Our target is an MmcQ/YjbR family DNA-binding protein from Actinomycetes. Its site spans several helices and adjoining loops, where acidic side chains lie among alanines and other nonpolar residues.

Here is the target's sequence: MATWEDVRRLVSALPGTEERPSYGGRPSWRAGGGMVVWDRPLGARDREQLGEDAPPEDEPLLGVRVADEGVKAALPAEEADAVLTVPHLDGTPVVLVRLRRVRPDLLAELVEEAWRCRAPRRLVAARDADAADGVRPPASPTGGRP

We start from a three-helix minibinder of 74 residues: SERELEIGIVRLAFLRAYNRFLKEAARLRLPTEVIRRELEELLAGFRRFVRDAEATGELHRRFIDRIETVIRHL

Folding the sequences together gives this model.
């Protein structure tokens, strides 16, 4: 079970992000001038279209930017417990995530991939290089590259 | 369409295999040469998928670049 604090922690750990309230003061996080993840509750029409599948009204829903329509189709199929969409979002690169259902590792993956969609290319490339550091054993103090 | 869905599922599977491997490699402190070999195999598999599926577009290039960058910095 994830919280808004978990989302904030994950996003703040990524370079070039900022928290900006959206309409109504709801949490929203941006990178590169675009939305990464945000609080996105269901409207009345969304709930009507989902019927008995609609999450409880008080359950947090996270809007998540995804790379394209292919990923948007794959995520709800692969992660049906936590990831959904609604007809209102058709044609947009956005899925909804149930914070009460999502596993922590999946949330971290989704936040990372959403950030990669929006962040400046230089920051994304730097993070790719840093991933190599995360898997290499630490070198001795004299093992660094010139 | 169904073709786009299939491509998206496979692409996501490669991304997840990559992420899982990096986490396990760090946790198990795998030797650099093992990490390089496994990443090169993953990349080769993804390149074959892209070629066989005749997939085009920025996402395939970005994922290839991502893996290549890690390999280059090992």
């Amino acid at each position: 079970m994830a919280t808004w604090e978990d989302v904030r922690r994950l996003v703040s750990a990524l370079p070039g992000t900022e928290e900006r309230p959206s309409y109504g003061g709801r949490p929203s996080w941006r990178a590169g001038g675009g939305m990464v993840v945000w609080d996105r509750p269901l409207g009345a029409r969304d709930r009507e279209q989902l019927g008995e599948d609609a999450p409880p009204e008080d359950e947090p829903l996270l809007g998540v930017r995804v790379a394209d329509e292919g990923v948007k189709a794959a995520l709800p199929a692969e992660e049906a417990d936590a990831v959904l969409t609604v007809p209102h979002l058709d044609g947009t690169p956005v899925v909804l995530v149930r914070l009460r259902r999502v596993r922590p590792d999946l949330l971290a993956e989704l936040v990372e991939e959403a950030w990669r969609c929006r962040a400046p290319r230089r920051l994304v490339a730097a993070r790719d290089a840093d991933a190599a550091d995360g898997v290499r054993p630490p070198a001795s103090p004299t093992g660094g590259r010139p | 369409s169904e073709r786009e869905l299939e491509i998206g599922i496979v692409r996501l599977a490669f991304l997840r295999a990559y992420n899982r491997f990096l986490k396990e490699a760090a946790r198990l402190r795998l030797p650099t040469e093992v990490i390089r070999r496994e990443l090169e195999e993953l990349l080769a598999g993804f390149r074959r998928f892209v070629r066989d599926a005749e997939a085009t577009g920025e996402l395939h290039r970005r994922f290839i670049d991502r893996i290549e960058t890690v390999i280059r910095h090992l």

Every structure and binding outcome here is computed, and nothing has been measured. Replacements are always in the binder, and each variant is compared with the best design so far, initially this starting sequence.

We begin in helix 1, with L to F at position 5 and R to V at position 16. L5 rests on the target's A73, while R16 forms salt bridges with its E79 and E109. What follows for predicted binding is a large impairment. F5 reaches the target's G70 as well as A73, but V16 has no steady partner, and the binder's I9 and L12 lose their packing. The missing salt bridges are a plausible cause, though the phenylalanine may contribute.

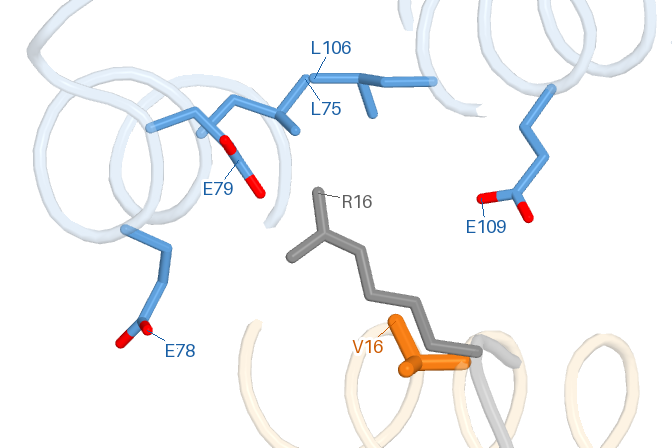
R to V at position 16, with the old side chain gray, the new one orange, and target residues including E79 and E109 blue. These views use one predicted model apiece and draw its polar contacts as dashes; the text counts only contacts that most of the models share.

Now take R to L at position 16 with A to I at position 25. R16 pairs with those two glutamates, and A25, further along helix 1, grazes the target's V135. Carrying both replacements, the binder is predicted to attach far less firmly. I25 settles against V135, but L16 only brushes the target's E109. The extra nonpolar contact apparently cannot make up for the lost charge pairing.

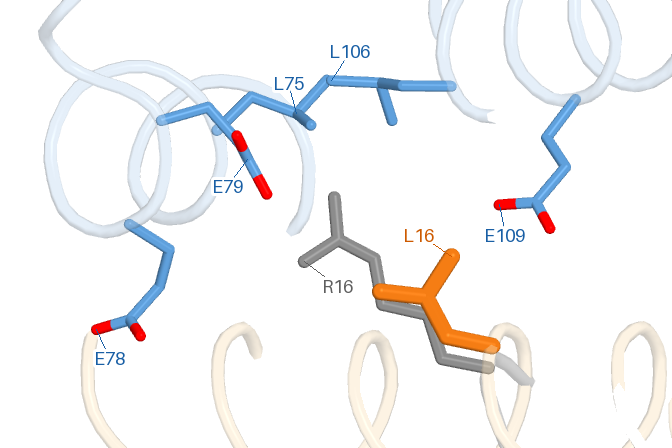
R to L at position 16, beside the target's E79 and E109.

Suppose we make only R to E at position 16, reversing the charge that faces the target's E79 and E109. The model expects binding to fall steeply. It cannot place this binder with confidence, so there are no new contacts to read. The likely trouble is repulsion between the new glutamate and the target's own.

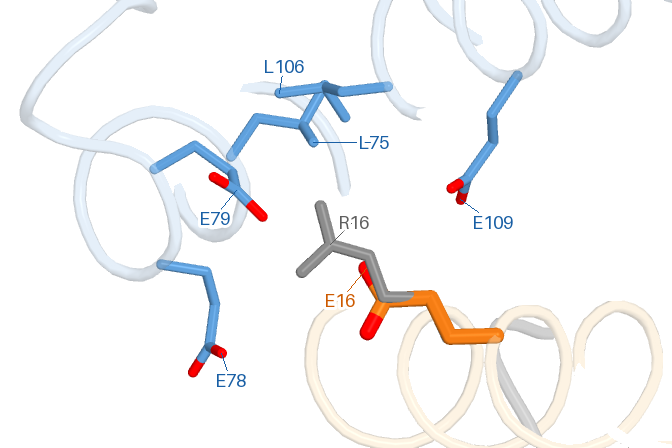
R to E at position 16, overlaid on the earlier design's pose near the target's E78, E79 and E109.

Over in helix 3, we have R to N at position 66. R66 makes a salt bridge with the target's E113 and lies against its D128 and similarly charged R116. I read the prediction as a large loss for binding. Of those contacts, N66 keeps only D128, although the binder's V70 and L74 gain some packing. Arginine's reach and charge seem worth the cost of a positive neighbour.

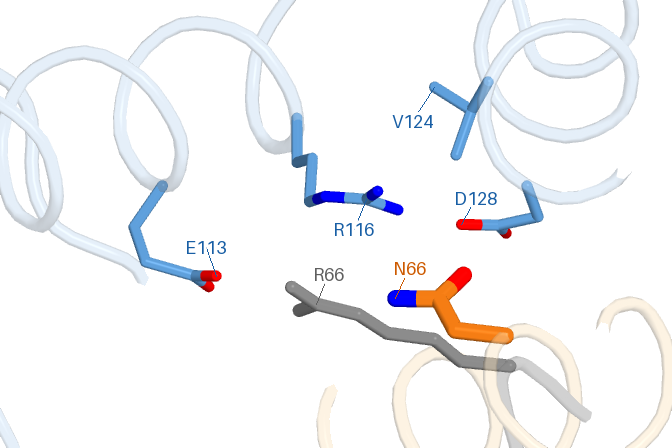
R to N at position 66, with the target's E113, R116 and D128.

Next come R to S at position 16 and T to K at position 32. R16 bridges the glutamate pair, while T32, in helix 2, lightly touches the target's R136 and P137. The modelled result is impaired binding. S16 just reaches the target's E109, and K32 skims its P137. Helix 1 gains packing elsewhere, but probably too little to replace the salt bridges.

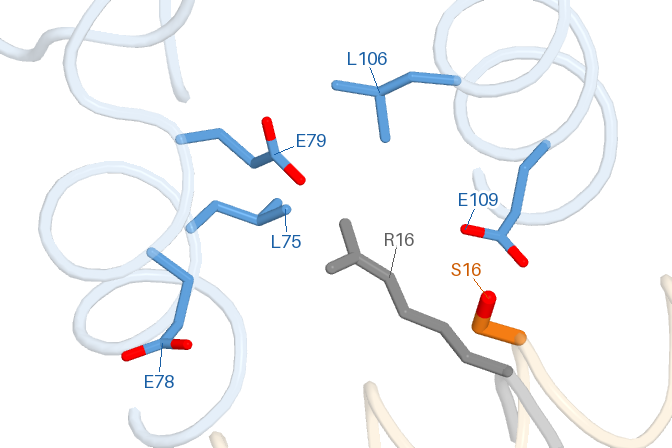
R to S at position 16, near the target's E78, E79 and E109.

Consider R to N at position 16 together with L to R at position 59. The original arginine engages the target's E79 and E109, and L59, in helix 3, sits on its A67 and D68. This variant is expected to hold much less firmly. N16 makes no lasting contact, while R59 forms a salt bridge with the target's D68 and the binder's K23 forms one with E109. Salt bridges, it seems, are not interchangeable across this surface.

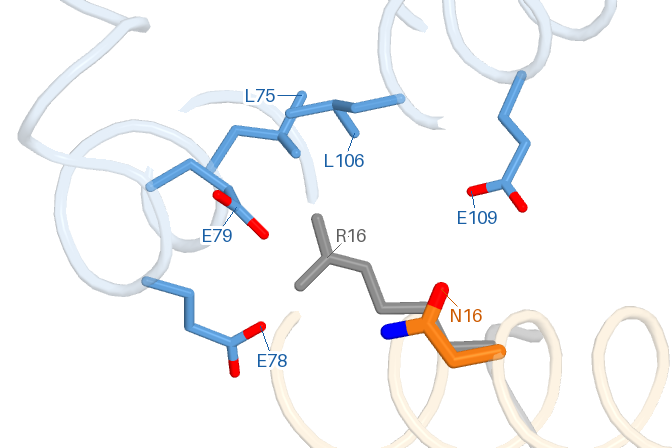
R to N at position 16, alongside the target's E79 and E109.

Another variant combines I to M at position 35 with T to N at position 69. I35, in helix 2, leans on the target's V135, and T69, in helix 3, on its D128 and A129. Here the model expects binding to fall. M35 still meets V135, while N69 hydrogen-bonds to D128 but leaves A129. The new bond may not repay the lost packing, although either replacement could be responsible.

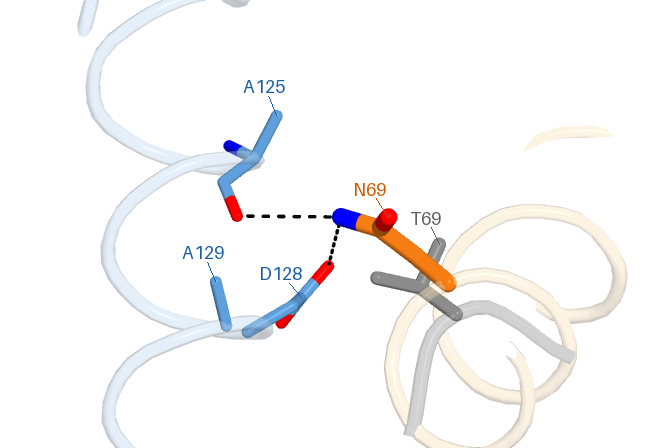
T to N at position 69, with the target's A125, D128 and A129.

What about L to P at position 12 and L to V at position 74? L12, in helix 1, nestles against the target's L75, while L74, at the binder's tip, has only glancing contact with the target's A132, V135 and R136. To my eye, this is a major predicted loss. No reliable bound arrangement emerges. Proline within a helix interrupts backbone hydrogen bonding, which makes it a suspect, but the pair does not isolate it.

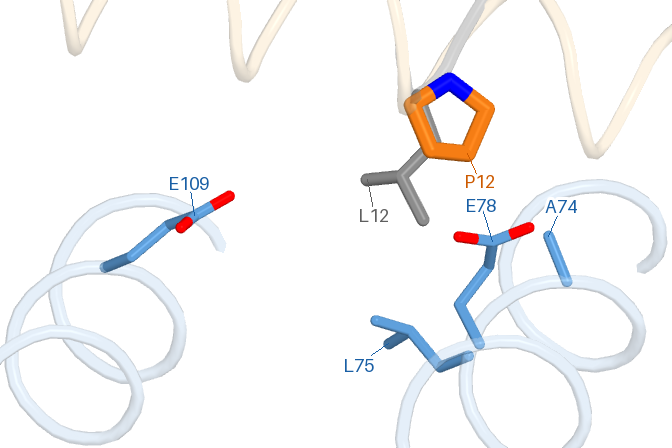
L to P at position 12, superimposed on the earlier design's pose beside the target's A74 and L75.

We turn to T to F at position 69, where the threonine touches the target's D128 and A129. The computed effect is an impairment of binding. F69 contacts both, yet the binder's R66 comes away from D128 and its H73 from A129. The bulky ring may be crowding out its own neighbours.

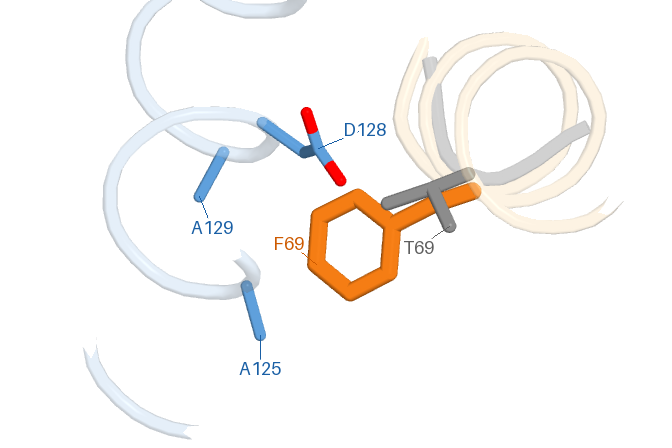
T to F at position 69, beside the target's D128 and A129.

Then there is L to K at position 12, replacing the leucine that rests on the target's L75. With lysine, the binder is predicted to attach far more weakly. Its placement is too uncertain to assign contacts. Burying a charge against a nonpolar patch is costly, so this position probably needs a hydrophobic side chain, however acidic the surroundings.

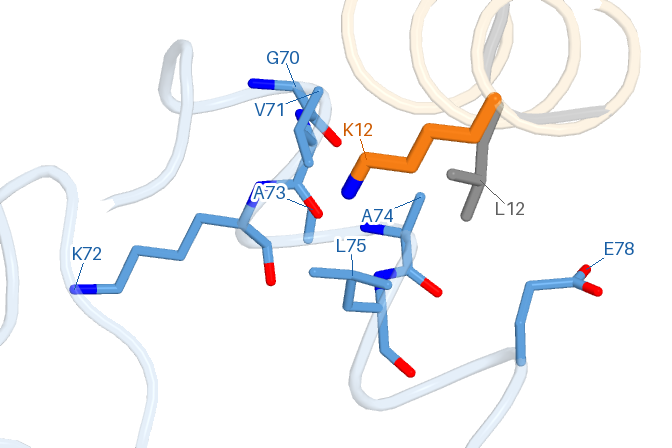
L to K at position 12, laid onto the earlier design's pose near the target's V71, A74 and L75.

Now pair R to A at position 16 with I to M at position 35. R16 reaches the target's E79 and E109, and I35 its V135. The model expects binding to drop sharply. M35 preserves the valine contact, but A16 scarcely reaches E109. The binder's L5 and I9 add packing, so again I suspect the missing charge.

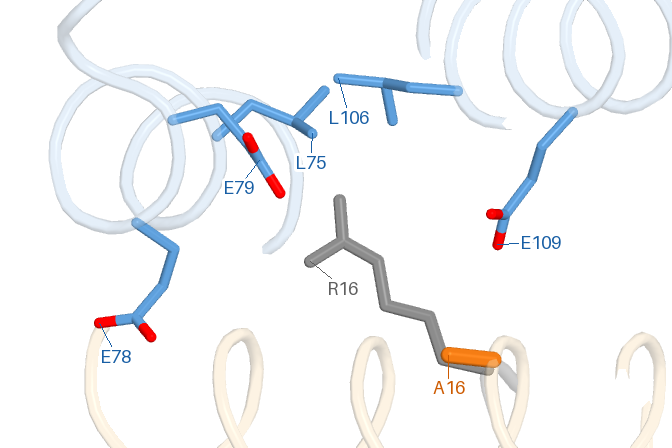
R to A at position 16, with the target's E78, E79 and E109.

Within helix 1, take I to Y at position 9 and R to I at position 16. I9 lies on the target's A74, and R16 holds the glutamate pair. As I see the prediction, this is a loss for binding. Y9 stays on A74, while I16 finds no consistent partner, which again points to the salt bridges. The contacts do not explain why this costs less than the variants with valine or leucine at position 16.

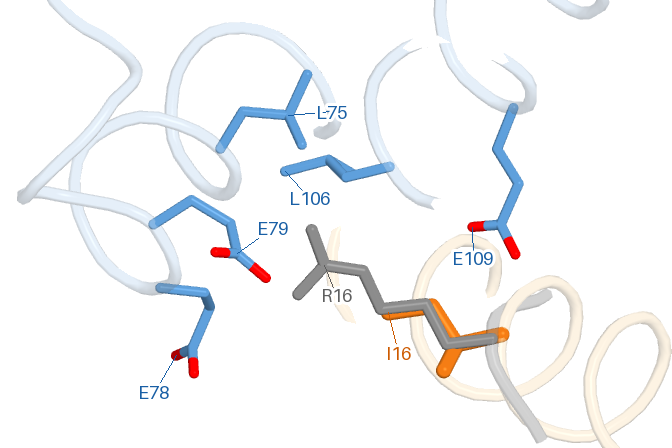
R to I at position 16, near the target's L75, E79 and E109.

Our next variant has L to G at position 22 and R to G at position 66. L22, in helix 1, meets the target's V135, and R66 its E113, R116 and D128. What follows in the model is a severe impairment. The binder has no dependable position on the target. Two glycines remove both side chains and may loosen their helices, though we cannot separate these effects.

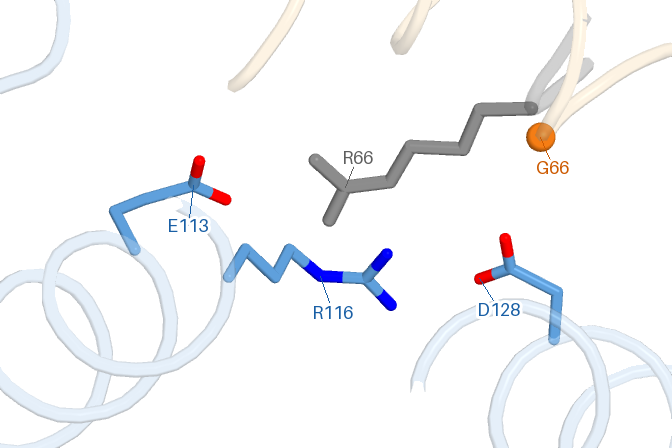
R to G at position 66, beside the target's E113, R116 and D128.

Here T to N at position 69 comes with L to E at position 74. T69 rests on the target's D128 and A129, while L74 brushes its A132, V135 and R136. So changed, the binder is expected to attach much less firmly. N69 merely grazes the target's D128 and A132, and E74 its R136. The binder's H73 shifts from A129 to A132 and loses its backbone hydrogen bond to R136. This fares worse than the other N69 variant, suggesting that glutamate unsettles the binder's tip, though that variant also differs at position 35.

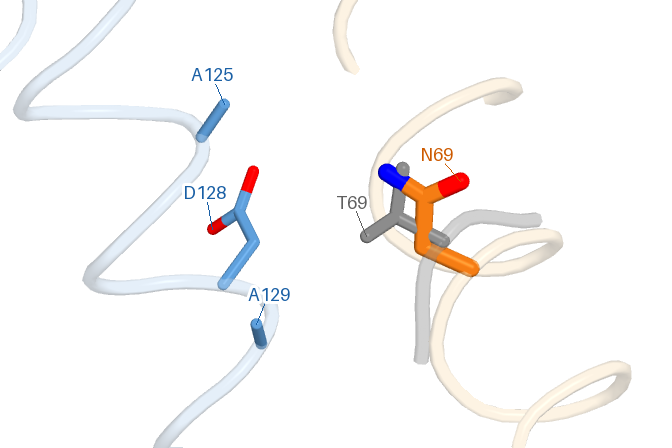
T to N at position 69, near the target's A125, D128 and A129.

Now consider T to V at position 32 and L to P at position 59. T32 skims the target's R136 and P137, and L59 lies against its A67 and D68. The model expects binding to rise, and both replacements carry forward into the best design so far. V32 sits against P137, and P59 keeps both of leucine's partners. The binder's R16 also gains packing on the target's E109, and L74 gains a backbone hydrogen bond to the target's R136. Valine plausibly suits the nonpolar ring of P137, and proline may be tolerated this early in helix 3, but neither can take sole credit.

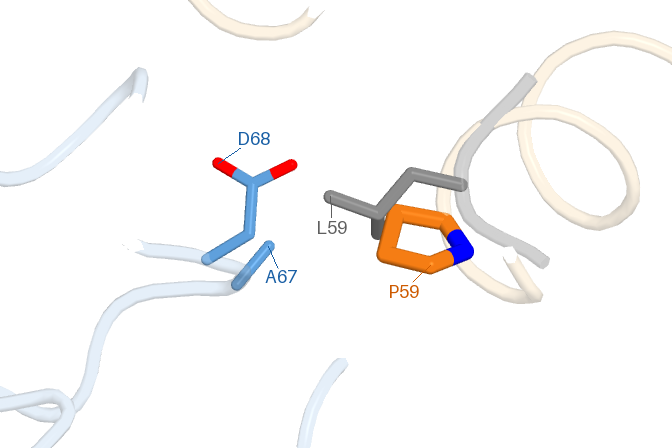
L to P at position 59, with the target's A67 and D68.

From that design comes P to D at position 59, where the proline touches the target's A67 and D68. I read this as a predicted gain, and it is kept. D59 stays on A67 but sits near the like charge of D68. The binder's R11 switches its salt bridge from the target's D68 to E113, while L5 and I9 add packing on the target's A74 and E78, respectively. The binder's E4 is no longer close to the target's E69, and R16 gives up a salt bridge to the target's E78. Local charge does not explain the gain, which may come from this wider rearrangement.

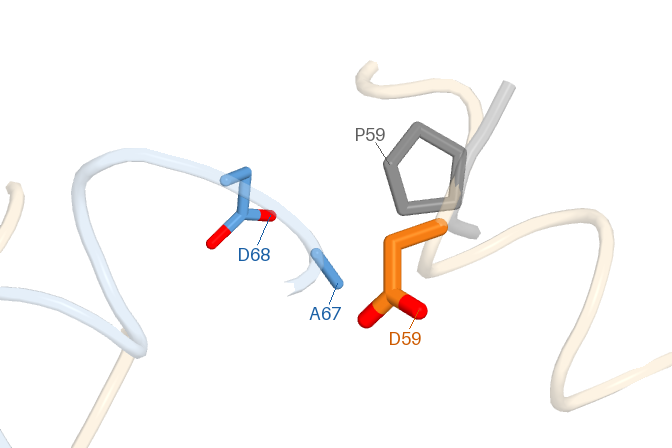
P to D at position 59, beside the target's A67 and D68.

The best design overall therefore carries T to V at position 32 and L to D at position 59, and its predicted binding is far better than the start's.

Here is its sequence: SERELEIGIVRLAFLRAYNRFLKEAARLRLPVEVIRRELEELLAGFRRFVRDAEATGEDHRRFIDRIETVIRHL

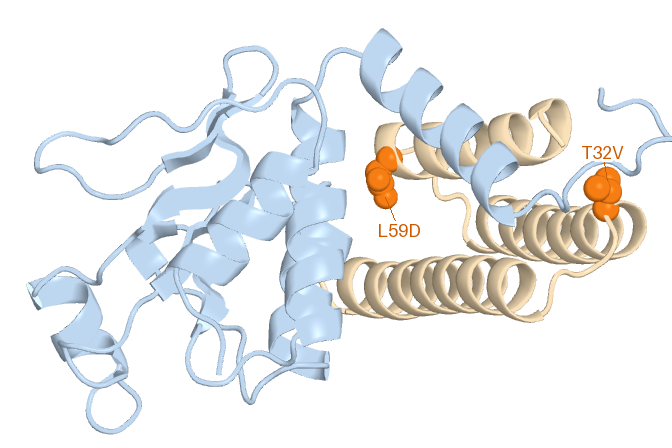
The whole final complex, with the target pale blue, the binder pale orange, and the changed side chains V32 and D59 as orange spheres.

So what does this target want? The predictions favor long, positive side chains facing its glutamates: binder R16 for the target's E79 and E109, and binder R66, joined by R11, for its E113. They favor a hydrophobic residue at binder position 12, against the target's A74 and L75, with L5, I9 and L15 extending that helix's contact. Around the target's V135 and P137, the best design offers the nonpolar L22, A26, V32 and I35. In helix 3, the predictions prefer aspartate to proline at position 59 and favor the compact T69, with H73 and the terminal L74 hydrogen-bonding to the target's R136.

They argue against giving up the arginine at position 16 or 66, putting lysine or probably proline at position 12, and adding bulk at position 69. Less certainly, because the replacements come in pairs, they also discourage glycines in the contacting helices and an acidic residue at the binder's tip.